# Editing a nanobody against a polymer-forming cytoskeletal protein

Target, from Spirochaetota: MKEEKMSITNLEQDVLFKGKLKFKDTILSVKGKIEGVVESQNGKVIVENEGSIEGMMKSEVFENHGLFKGDAEIYKDCTLFSGSKIDGKIKVKSIMVEKGAVLNGTCQMEK

Starting nanobody: QVQLQESGGGLVQAGGSLRLSCAASGNTDSINAMGWYRQAPGKEREFVAGIIYSVTLYADSVKGRFTISRDNAKNTVYLQMNSLKPEDTAVYYCAALEFLYDREYWGQGTQVTVSS

Backbone model:
């Protein structure tokens, strides 16, 4: 079994990124703010407690500790941690919601 | 089905202004983004401006000169184009996106010609 090393791209808390951010297989960790589009094929997006994304997102894995507003498609695993919020529409294959997480909108499950 | 109807194109002198409109009709409930692209003769279609929820995005070449806005009650987006330059000459296309269903809709395009 090949052990994979994952690179992490960090958007620090004082960063505001407006635009389209594309990556392939790595981890994007968001402590700041993204306004726009986040797209990855096989990557992971982590929105940290202080972080937020508003717009549109596609990723294989999504871990939300902060705020997401908009539309998202998560191809495998989506986890909403306590204290987090999603406001919008998500399409997921698998979702786990911790006590205290908020999903204000719709969740469409895919097989 | 979503149908997009552009209007407002035309001929204008450099330094002038135009306002483009794009009205969306049909099943618009799943549209989460609308915007404008343009294509000059012999060139590839390029992004101009987009609006996603409350977020507005612009190509660098138009920042400060163009403003995108939306009237949600009318399902209409506008592109206010100021300080027009000859290099802004292109066919401008309205686009709408149903992000979660990977569906794109395009208008027929409207010609903007900026003479020097």
């Amino acid at each position: 079994m090949k052990e994979e090393k994952m690179s992490i791209t960090n958007l620090e808390q004082d960063v505001l990124f407006k635009g389209k951010l594309k990556f392939k297989d790595t981890i994007l960790s968001v402590k700041g703010k993204i306004e726009g589009v986040v797209e990855s094929q096989n990557g992971k997006v982590i929105v940290e407690n202080e972080g937020s994304i508003e717009g549109m997102m596609k990723s294989e894995v999504f871990e939300n500790h902060g705020l997401f507003k908009g539309d998202a498609e998560i191809y495998k695993d989506c986890t909403l941690f306590s204290g987090s919020k999603i406001d919008g529409k998500i399409k997921v294959k698998s979702i786990m919601v911790e006590k205290g997480a908020v999903l204000n909108g719709t969740c469409q499950m895919e097989k | 089905q979503v149908q997009l109807q552009e209007s407002g194109g035309g001929l204008v002198q450099a330094g002038g202004s135009l306002r483009l409109s794009c009205a969306a009709s049909g099943n618009t409930d799943s549209i989460n983004a609308m915007g404008w692209y343009r294509q000059a003769p012999g060139k590839e279609r390029e992004f101009v401006a987009g609006i996603i929820y409350s977020v507005t995005l612009y190509a660098d070449s138009v920042k400060g000169r163009f403003t995108i806005s939306r009237d949600n009650a009318k399902n209409t987006v506008y592109l206010q184009m100021n300080s027009l330059k000859p290099e802004d000459t292109a066919v401008y296309y309205c686009a709408a996106l149903e992000f979660l269903y990977d569906r794109e809709y395009w208008g027929q395009g409207t010609q903007v010609t900026v003479s020097s």

The site lies mostly on the target's strands, where Val37, Met56 and several glycines sit among charged residues such as Lys18, Lys58, Asp71 and Lys89. All three of the nanobody's binding loops, CDR1 to CDR3, reach it. Numbering runs sequentially along each chain, without an antibody scheme.

Every structure and every effect on binding here is computed, and none is measured. Each mutant is built on and compared with the reference, the best design so far, which is initially the starting nanobody.

## 1. Leucine 100 to asparagine

In CDR3, Leu100 packs against target Asp71 and Ala72, and its backbone hydrogen-bonds to target Lys91. The edit brings a large predicted loss. The mutant has no reliable placement on the target. Asparagine keeps the backbone groups, so the missing nonpolar bulk is the likelier cause.

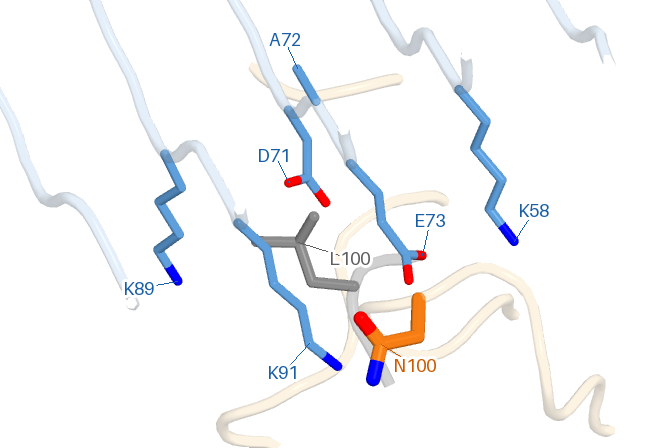
Leucine 100 to asparagine near target Asp71, Ala72 and Lys91, with the old side chain gray, the new one orange and target residues blue. Throughout, dashed lines are the polar contacts of just the one model drawn; the text counts only contacts that most of the models share.

## 2. Asparagine 32 to arginine, tyrosine 101 to methionine

Asn32 in CDR1 rests against target Met56 and Asp71, hydrogen-bonding to the latter, while Tyr101 in CDR3 grazes target Gln108. This mutant underperforms in silico.

Arg32 only brushes the old partners, and Met101 makes no lasting contact. Binder Asp29 also loses its backbone hydrogen bond to target Lys89, and binder Leu97 leaves target Met56. Arginine may be too long here, although either edit could be responsible.

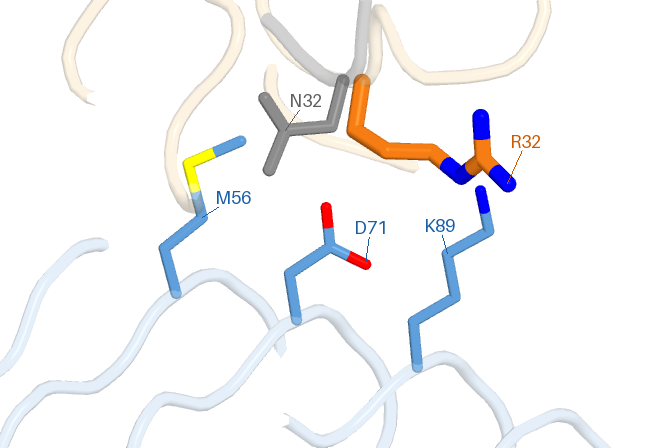
Asparagine 32 to arginine, with target Met56, Asp71 and Lys89.

## 3. Leucine 57 to tyrosine, tyrosine 101 to phenylalanine

Leu57 in CDR2 lies against target Lys18, and Tyr101 has its faint contact with target Gln108. The pair ranks lower than the reference. Its binding arrangement is uncertain, so contacts cannot show whether the new ring at 57 or the lost hydroxyl at 101 matters more.

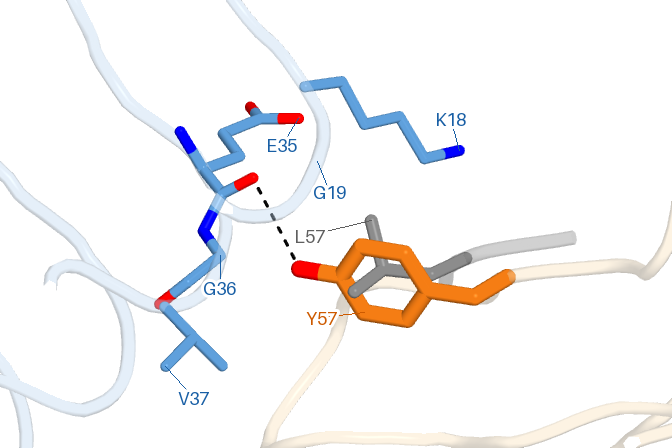
Leucine 57 to tyrosine, with target Lys18, Gly19 and Gly36.

## 4. Phenylalanine 99 to glutamate

Phe99 in CDR3 spreads over target Met56, Met57, Lys58 and Asp71. The predicted loss is large, and no dependable pose emerges. Glutamate could in principle pair with the lysine, but it probably covers this partly nonpolar patch poorly and brings a negative charge toward target Asp71.

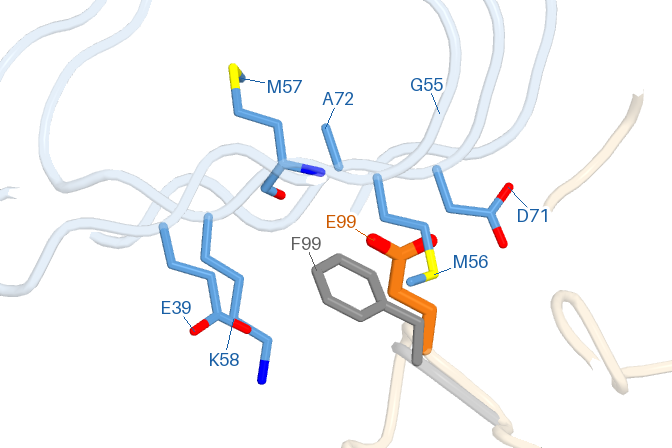
Phenylalanine 99 to glutamate, overlaid on the reference pose, with target Met56, Met57, Lys58 and Asp71.

## 5. Phenylalanine 99 to leucine

This edit replaces the same ring, which covers target Met56 through Lys58, with a smaller nonpolar group. The mutant ranks far lower and cannot be placed with confidence. Hydrophobicity alone seems insufficient, and the ring's broad, flat face may be what fits.

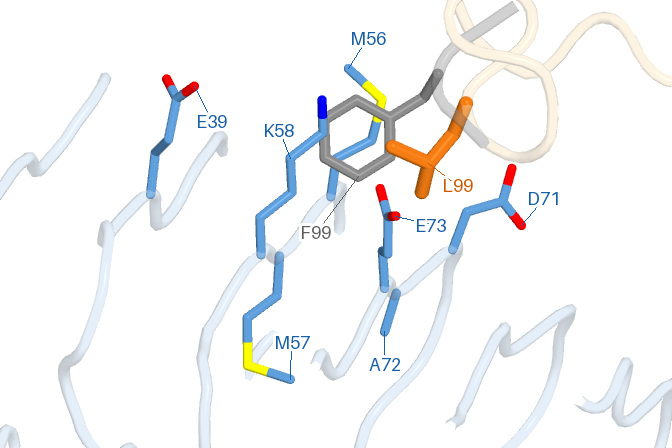
Phenylalanine 99 to leucine, with target Met56, Met57, Lys58 and Asp71.

## 6. Asparagine 32 to lysine, phenylalanine 99 to lysine

Both original residues touch target Met56 and Asp71. The double mutant underperforms heavily in silico and has no settled pose. Losing the ring could suffice to explain this, so the result says little about lysine at 32.

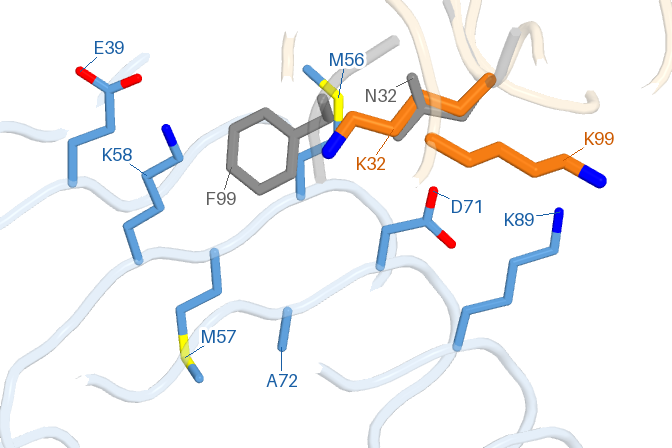
Asparagine 32 and phenylalanine 99 to lysine, overlaid on the reference pose, with target Met56, Lys58 and Asp71.

## 7. Serine 30 to arginine, leucine 57 to phenylalanine

Ser30 in CDR1 has no regular partner, and Leu57 packs against target Lys18. The mutant ranks about level with the reference, and neither edit is kept.

Arg30 finds no partner either. Phe57 retains target Lys18 and reaches Gly36, while binder Asp102 no longer sits close to the like charge of target Glu73. A nonpolar ring appears tolerable at 57, at least in this pairing.

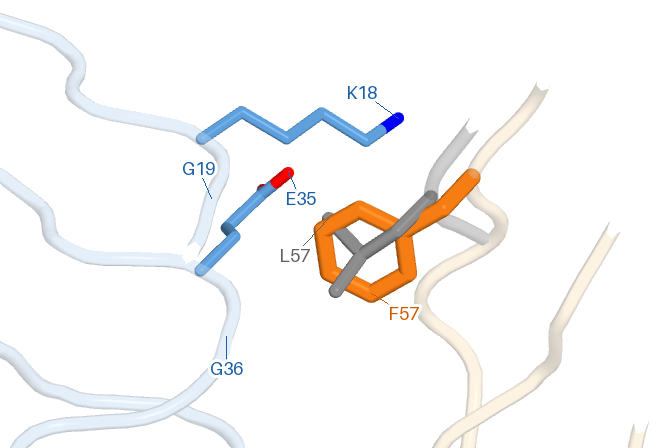
Leucine 57 to phenylalanine, with target Lys18, Gly19 and Gly36.

## 8. Valine 55 to isoleucine, leucine 57 to isoleucine

In CDR2, Val55 leans on target Glu35 and Glu54, and Leu57 on target Lys18. The result is a predicted loss. Ile55 keeps both glutamate contacts, but Ile57 loses steady touch with the target. Branching next to the backbone may keep it from reaching the lysine, though the edits are not tested separately.

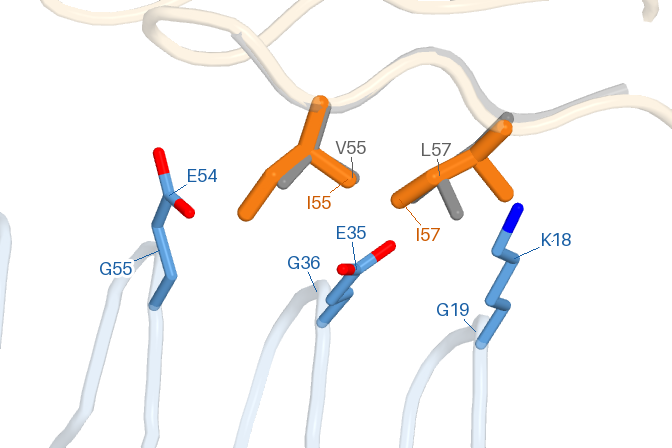
Valine 55 and leucine 57 to isoleucine, with target Lys18, Glu35 and Glu54.

## 9. Valine 55 to threonine, leucine 57 to serine

The same residues, resting on target Glu35, Glu54 and Lys18, now become polar. This mutant ranks lower, with an unresolved pose. Charged side chains have nonpolar stems, and both edits plausibly remove surface that packs against those stems.

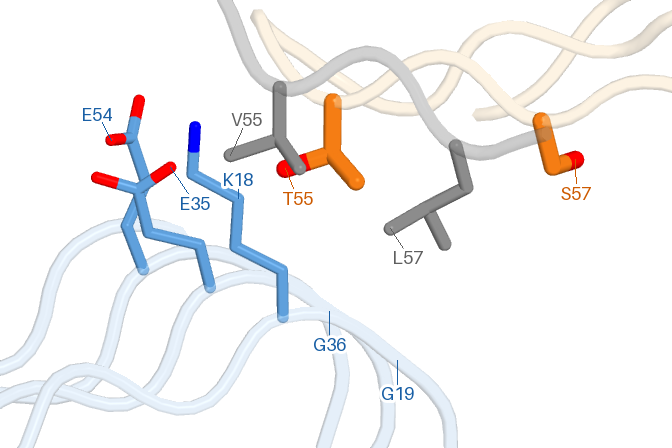
Valine 55 to threonine and leucine 57 to serine, with target Lys18, Glu35 and Glu54.

## 10. Serine 30 to glutamate, tyrosine 53 to arginine

Ser30 has no steady contact, whereas Tyr53 in CDR2 packs on target Gly70 and Asp71 and hydrogen-bonds to the aspartate. The mutant outperforms the reference in silico and replaces it, carrying both edits forward.

Glu30 forms a salt bridge with target Lys89, though binder Asp29 loses its backbone bond to that lysine. Arg53 stays on target Gly70 but gives up Asp71. The new charge pair is a plausible source of the gain, but neither edit can be credited alone.

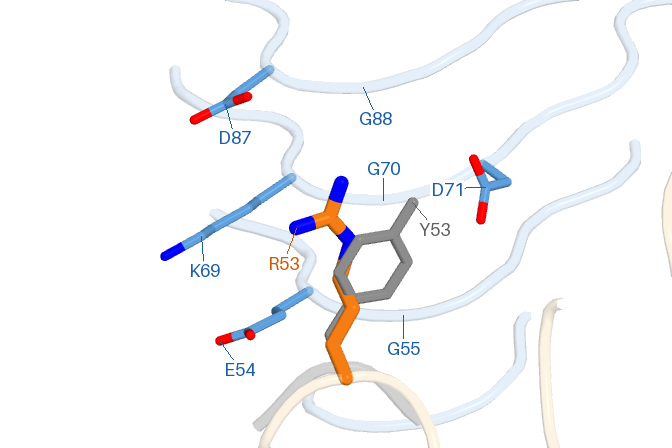
Tyrosine 53 to arginine, with target Lys69, Gly70, Asp71 and Asp87.

## 11. Leucine 57 to glutamine

In the new reference, Leu57 contacts target Lys18, Gly19 and Gly36. A large predicted loss follows this edit, and the pose becomes unreliable. Glycines leave the strand backbone exposed for close packing, which a polar amide probably does less well than leucine.

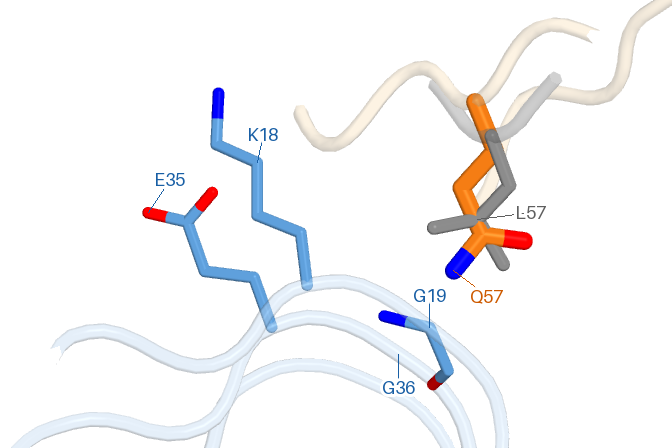
Leucine 57 to glutamine, with target Lys18, Gly19 and Gly36.

## 12. Glutamate 98 to aspartate, arginine 103 to tyrosine

Neither of these CDR3 residues consistently touches the target. The mutant ranks far lower and lacks a trustworthy pose. Direct contacts do not explain this, although one or both residues may help shape the loop that presents Phe99 and Leu100.

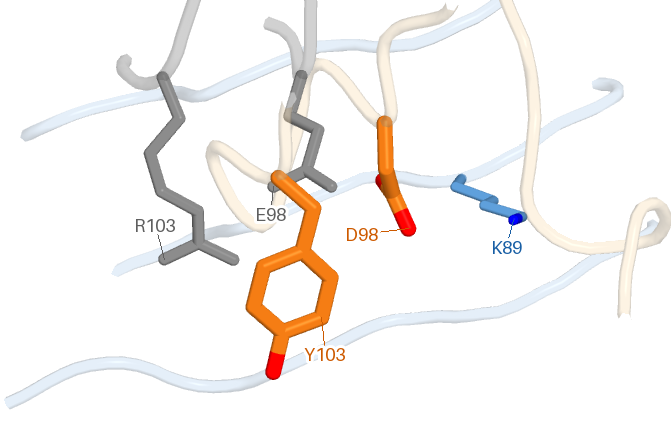
Glutamate 98 to aspartate and arginine 103 to tyrosine, with target Lys89.

## 13. Phenylalanine 99 to methionine

Phe99 now packs against target Glu39, Met56, Met57 and Lys58, with a backbone hydrogen bond to the lysine. The mutant underperforms by a wide margin in silico, and its placement is uncertain. Like leucine, flexible methionine seems unable to stand in for a rigid aromatic face.

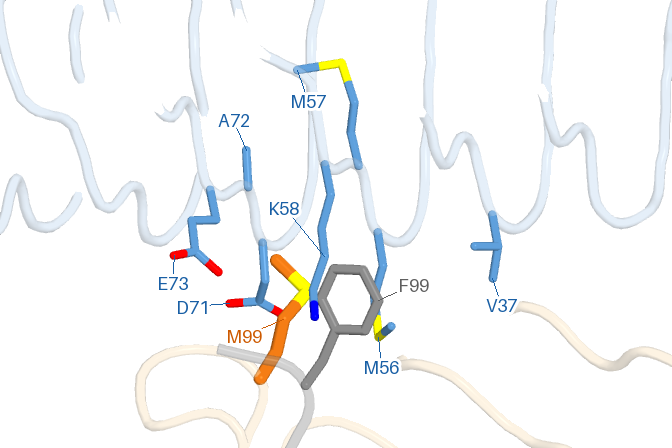
Phenylalanine 99 to methionine, with target Val37, Met56, Met57 and Lys58.

## 14. Asparagine 32 to serine

In the reference, Asn32 touches and hydrogen-bonds to target Asp71. The edit yields a predicted gain, and this mutant becomes the reference.

Ser32 preserves the hydrogen bond and packs against target Met56, while binder Asp29 regains its backbone bond to target Lys89. A smaller hydrogen-bond donor may let CDR1 settle more snugly.

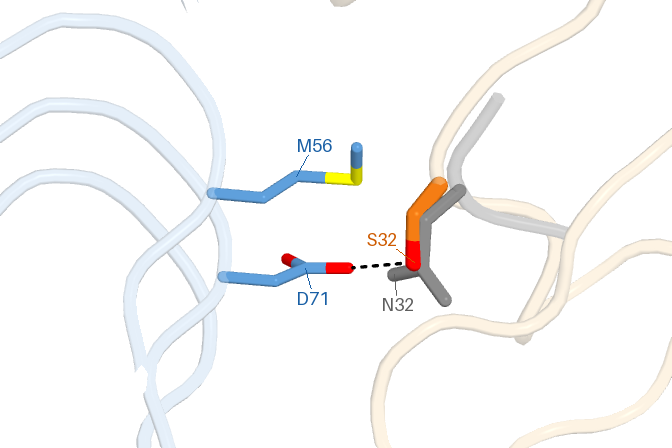
Asparagine 32 to serine, with target Met56 and Asp71.

## 15. Serine 32 to tyrosine, leucine 100 to glutamate

Ser32 contacts target Met56 and Asp71. Leu100 lies along target Asp71, Ala72 and Glu73, its backbone bonded to target Lys91. Together the edits rank far lower, leaving no credible pose. Tyrosine may crowd position 32, and glutamate may be repelled by the target's acids, but their shares cannot be separated.

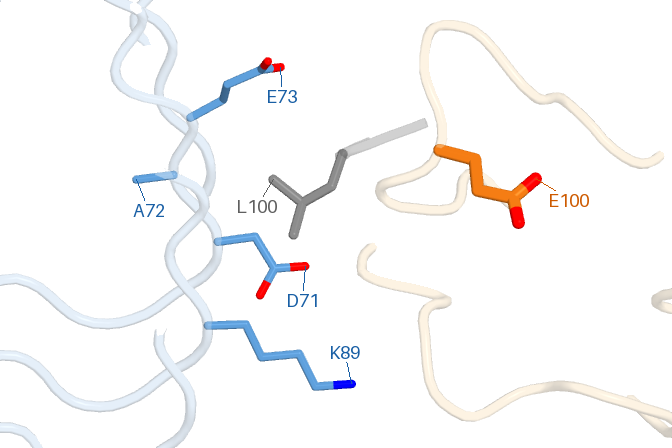
Leucine 100 to glutamate, overlaid on the reference pose, with target Asp71, Ala72 and Glu73.

## 16. Serine 32 to aspartate

Ser32 sits against target Met56 and hydrogen-bonds to target Asp71. The predicted loss is large, with no well-defined pose. Aspartate is compact, but it probably replaces a hydrogen-bond donor with a charge that repels target Asp71.

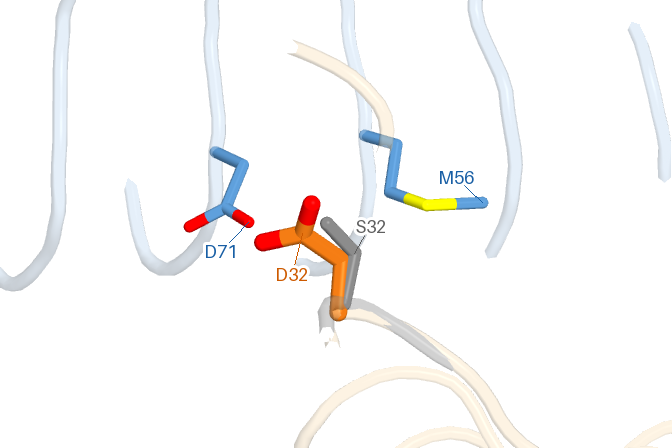
Serine 32 to aspartate, overlaid on the reference pose, with target Met56 and Asp71.

## 17. Serine 32 to proline

The serine's partners are again target Met56 and Asp71. This mutant ranks far below the reference.

Pro32 touches target Asp71 but cannot donate a hydrogen bond, and the Met56 contact disappears. Binder Arg53 moves its salt bridge from target Asp87 to Asp71, and binder Phe99 trades target Glu39 for Asp71. Binder Thr56 loses its backbone bond to target Lys18. The missing donor and stiffer backbone may shift the whole interface.

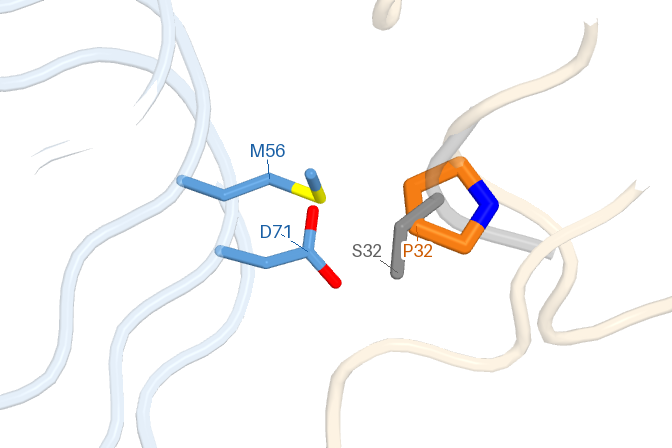
Serine 32 to proline, with target Met56 and Asp71.

## The final design

The best design is mutant 14, which combines serine 30 to glutamate, asparagine 32 to serine and tyrosine 53 to arginine. It ranks far above the starting nanobody in silico, with a moderately confident predicted interface.

Final sequence: QVQLQESGGGLVQAGGSLRLSCAASGNTDEISAMGWYRQAPGKEREFVAGIIRSVTLYADSVKGRFTISRDNAKNTVYLQMNSLKPEDTAVYYCAALEFLYDREYWGQGTQVTVSS

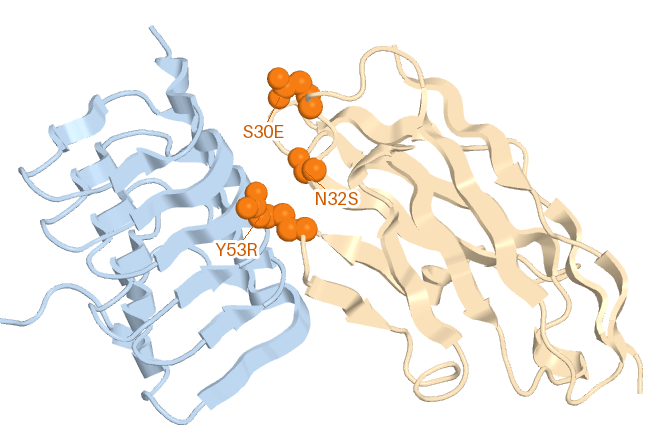
The final complex, with the target pale blue, the binder pale orange and the side chains that differ from the start as orange spheres.

## What this target wants

In CDR3, the predictions favor phenylalanine at 99, covering target Val37, Glu39 and Met56 through Lys58, and nonpolar leucine at 100 along target Asp71 through Glu73. Binder Asp102 pairs with target Lys58, though it is never varied.

In CDR1, they favor a small hydrogen-bond donor at 32, with serine the best tried, facing target Asp71 and Met56. Glutamate at 30 and CDR2's arginine at 53 are supported only as a pair, forming salt bridges with target Lys89 and Asp87 respectively in the final model. Elsewhere in CDR2, Val55 packs on target Glu35 and Glu54, and position 57 suits leucine, or perhaps phenylalanine, against target Lys18.

The predictions argue against nonaromatic residues at 99, polar ones at 57 or 100, and aspartate or proline at 32, with weaker evidence against bulky residues there. They also favor keeping binder Glu98 and Arg103, since changing the two together is costly despite their lack of steady target contacts.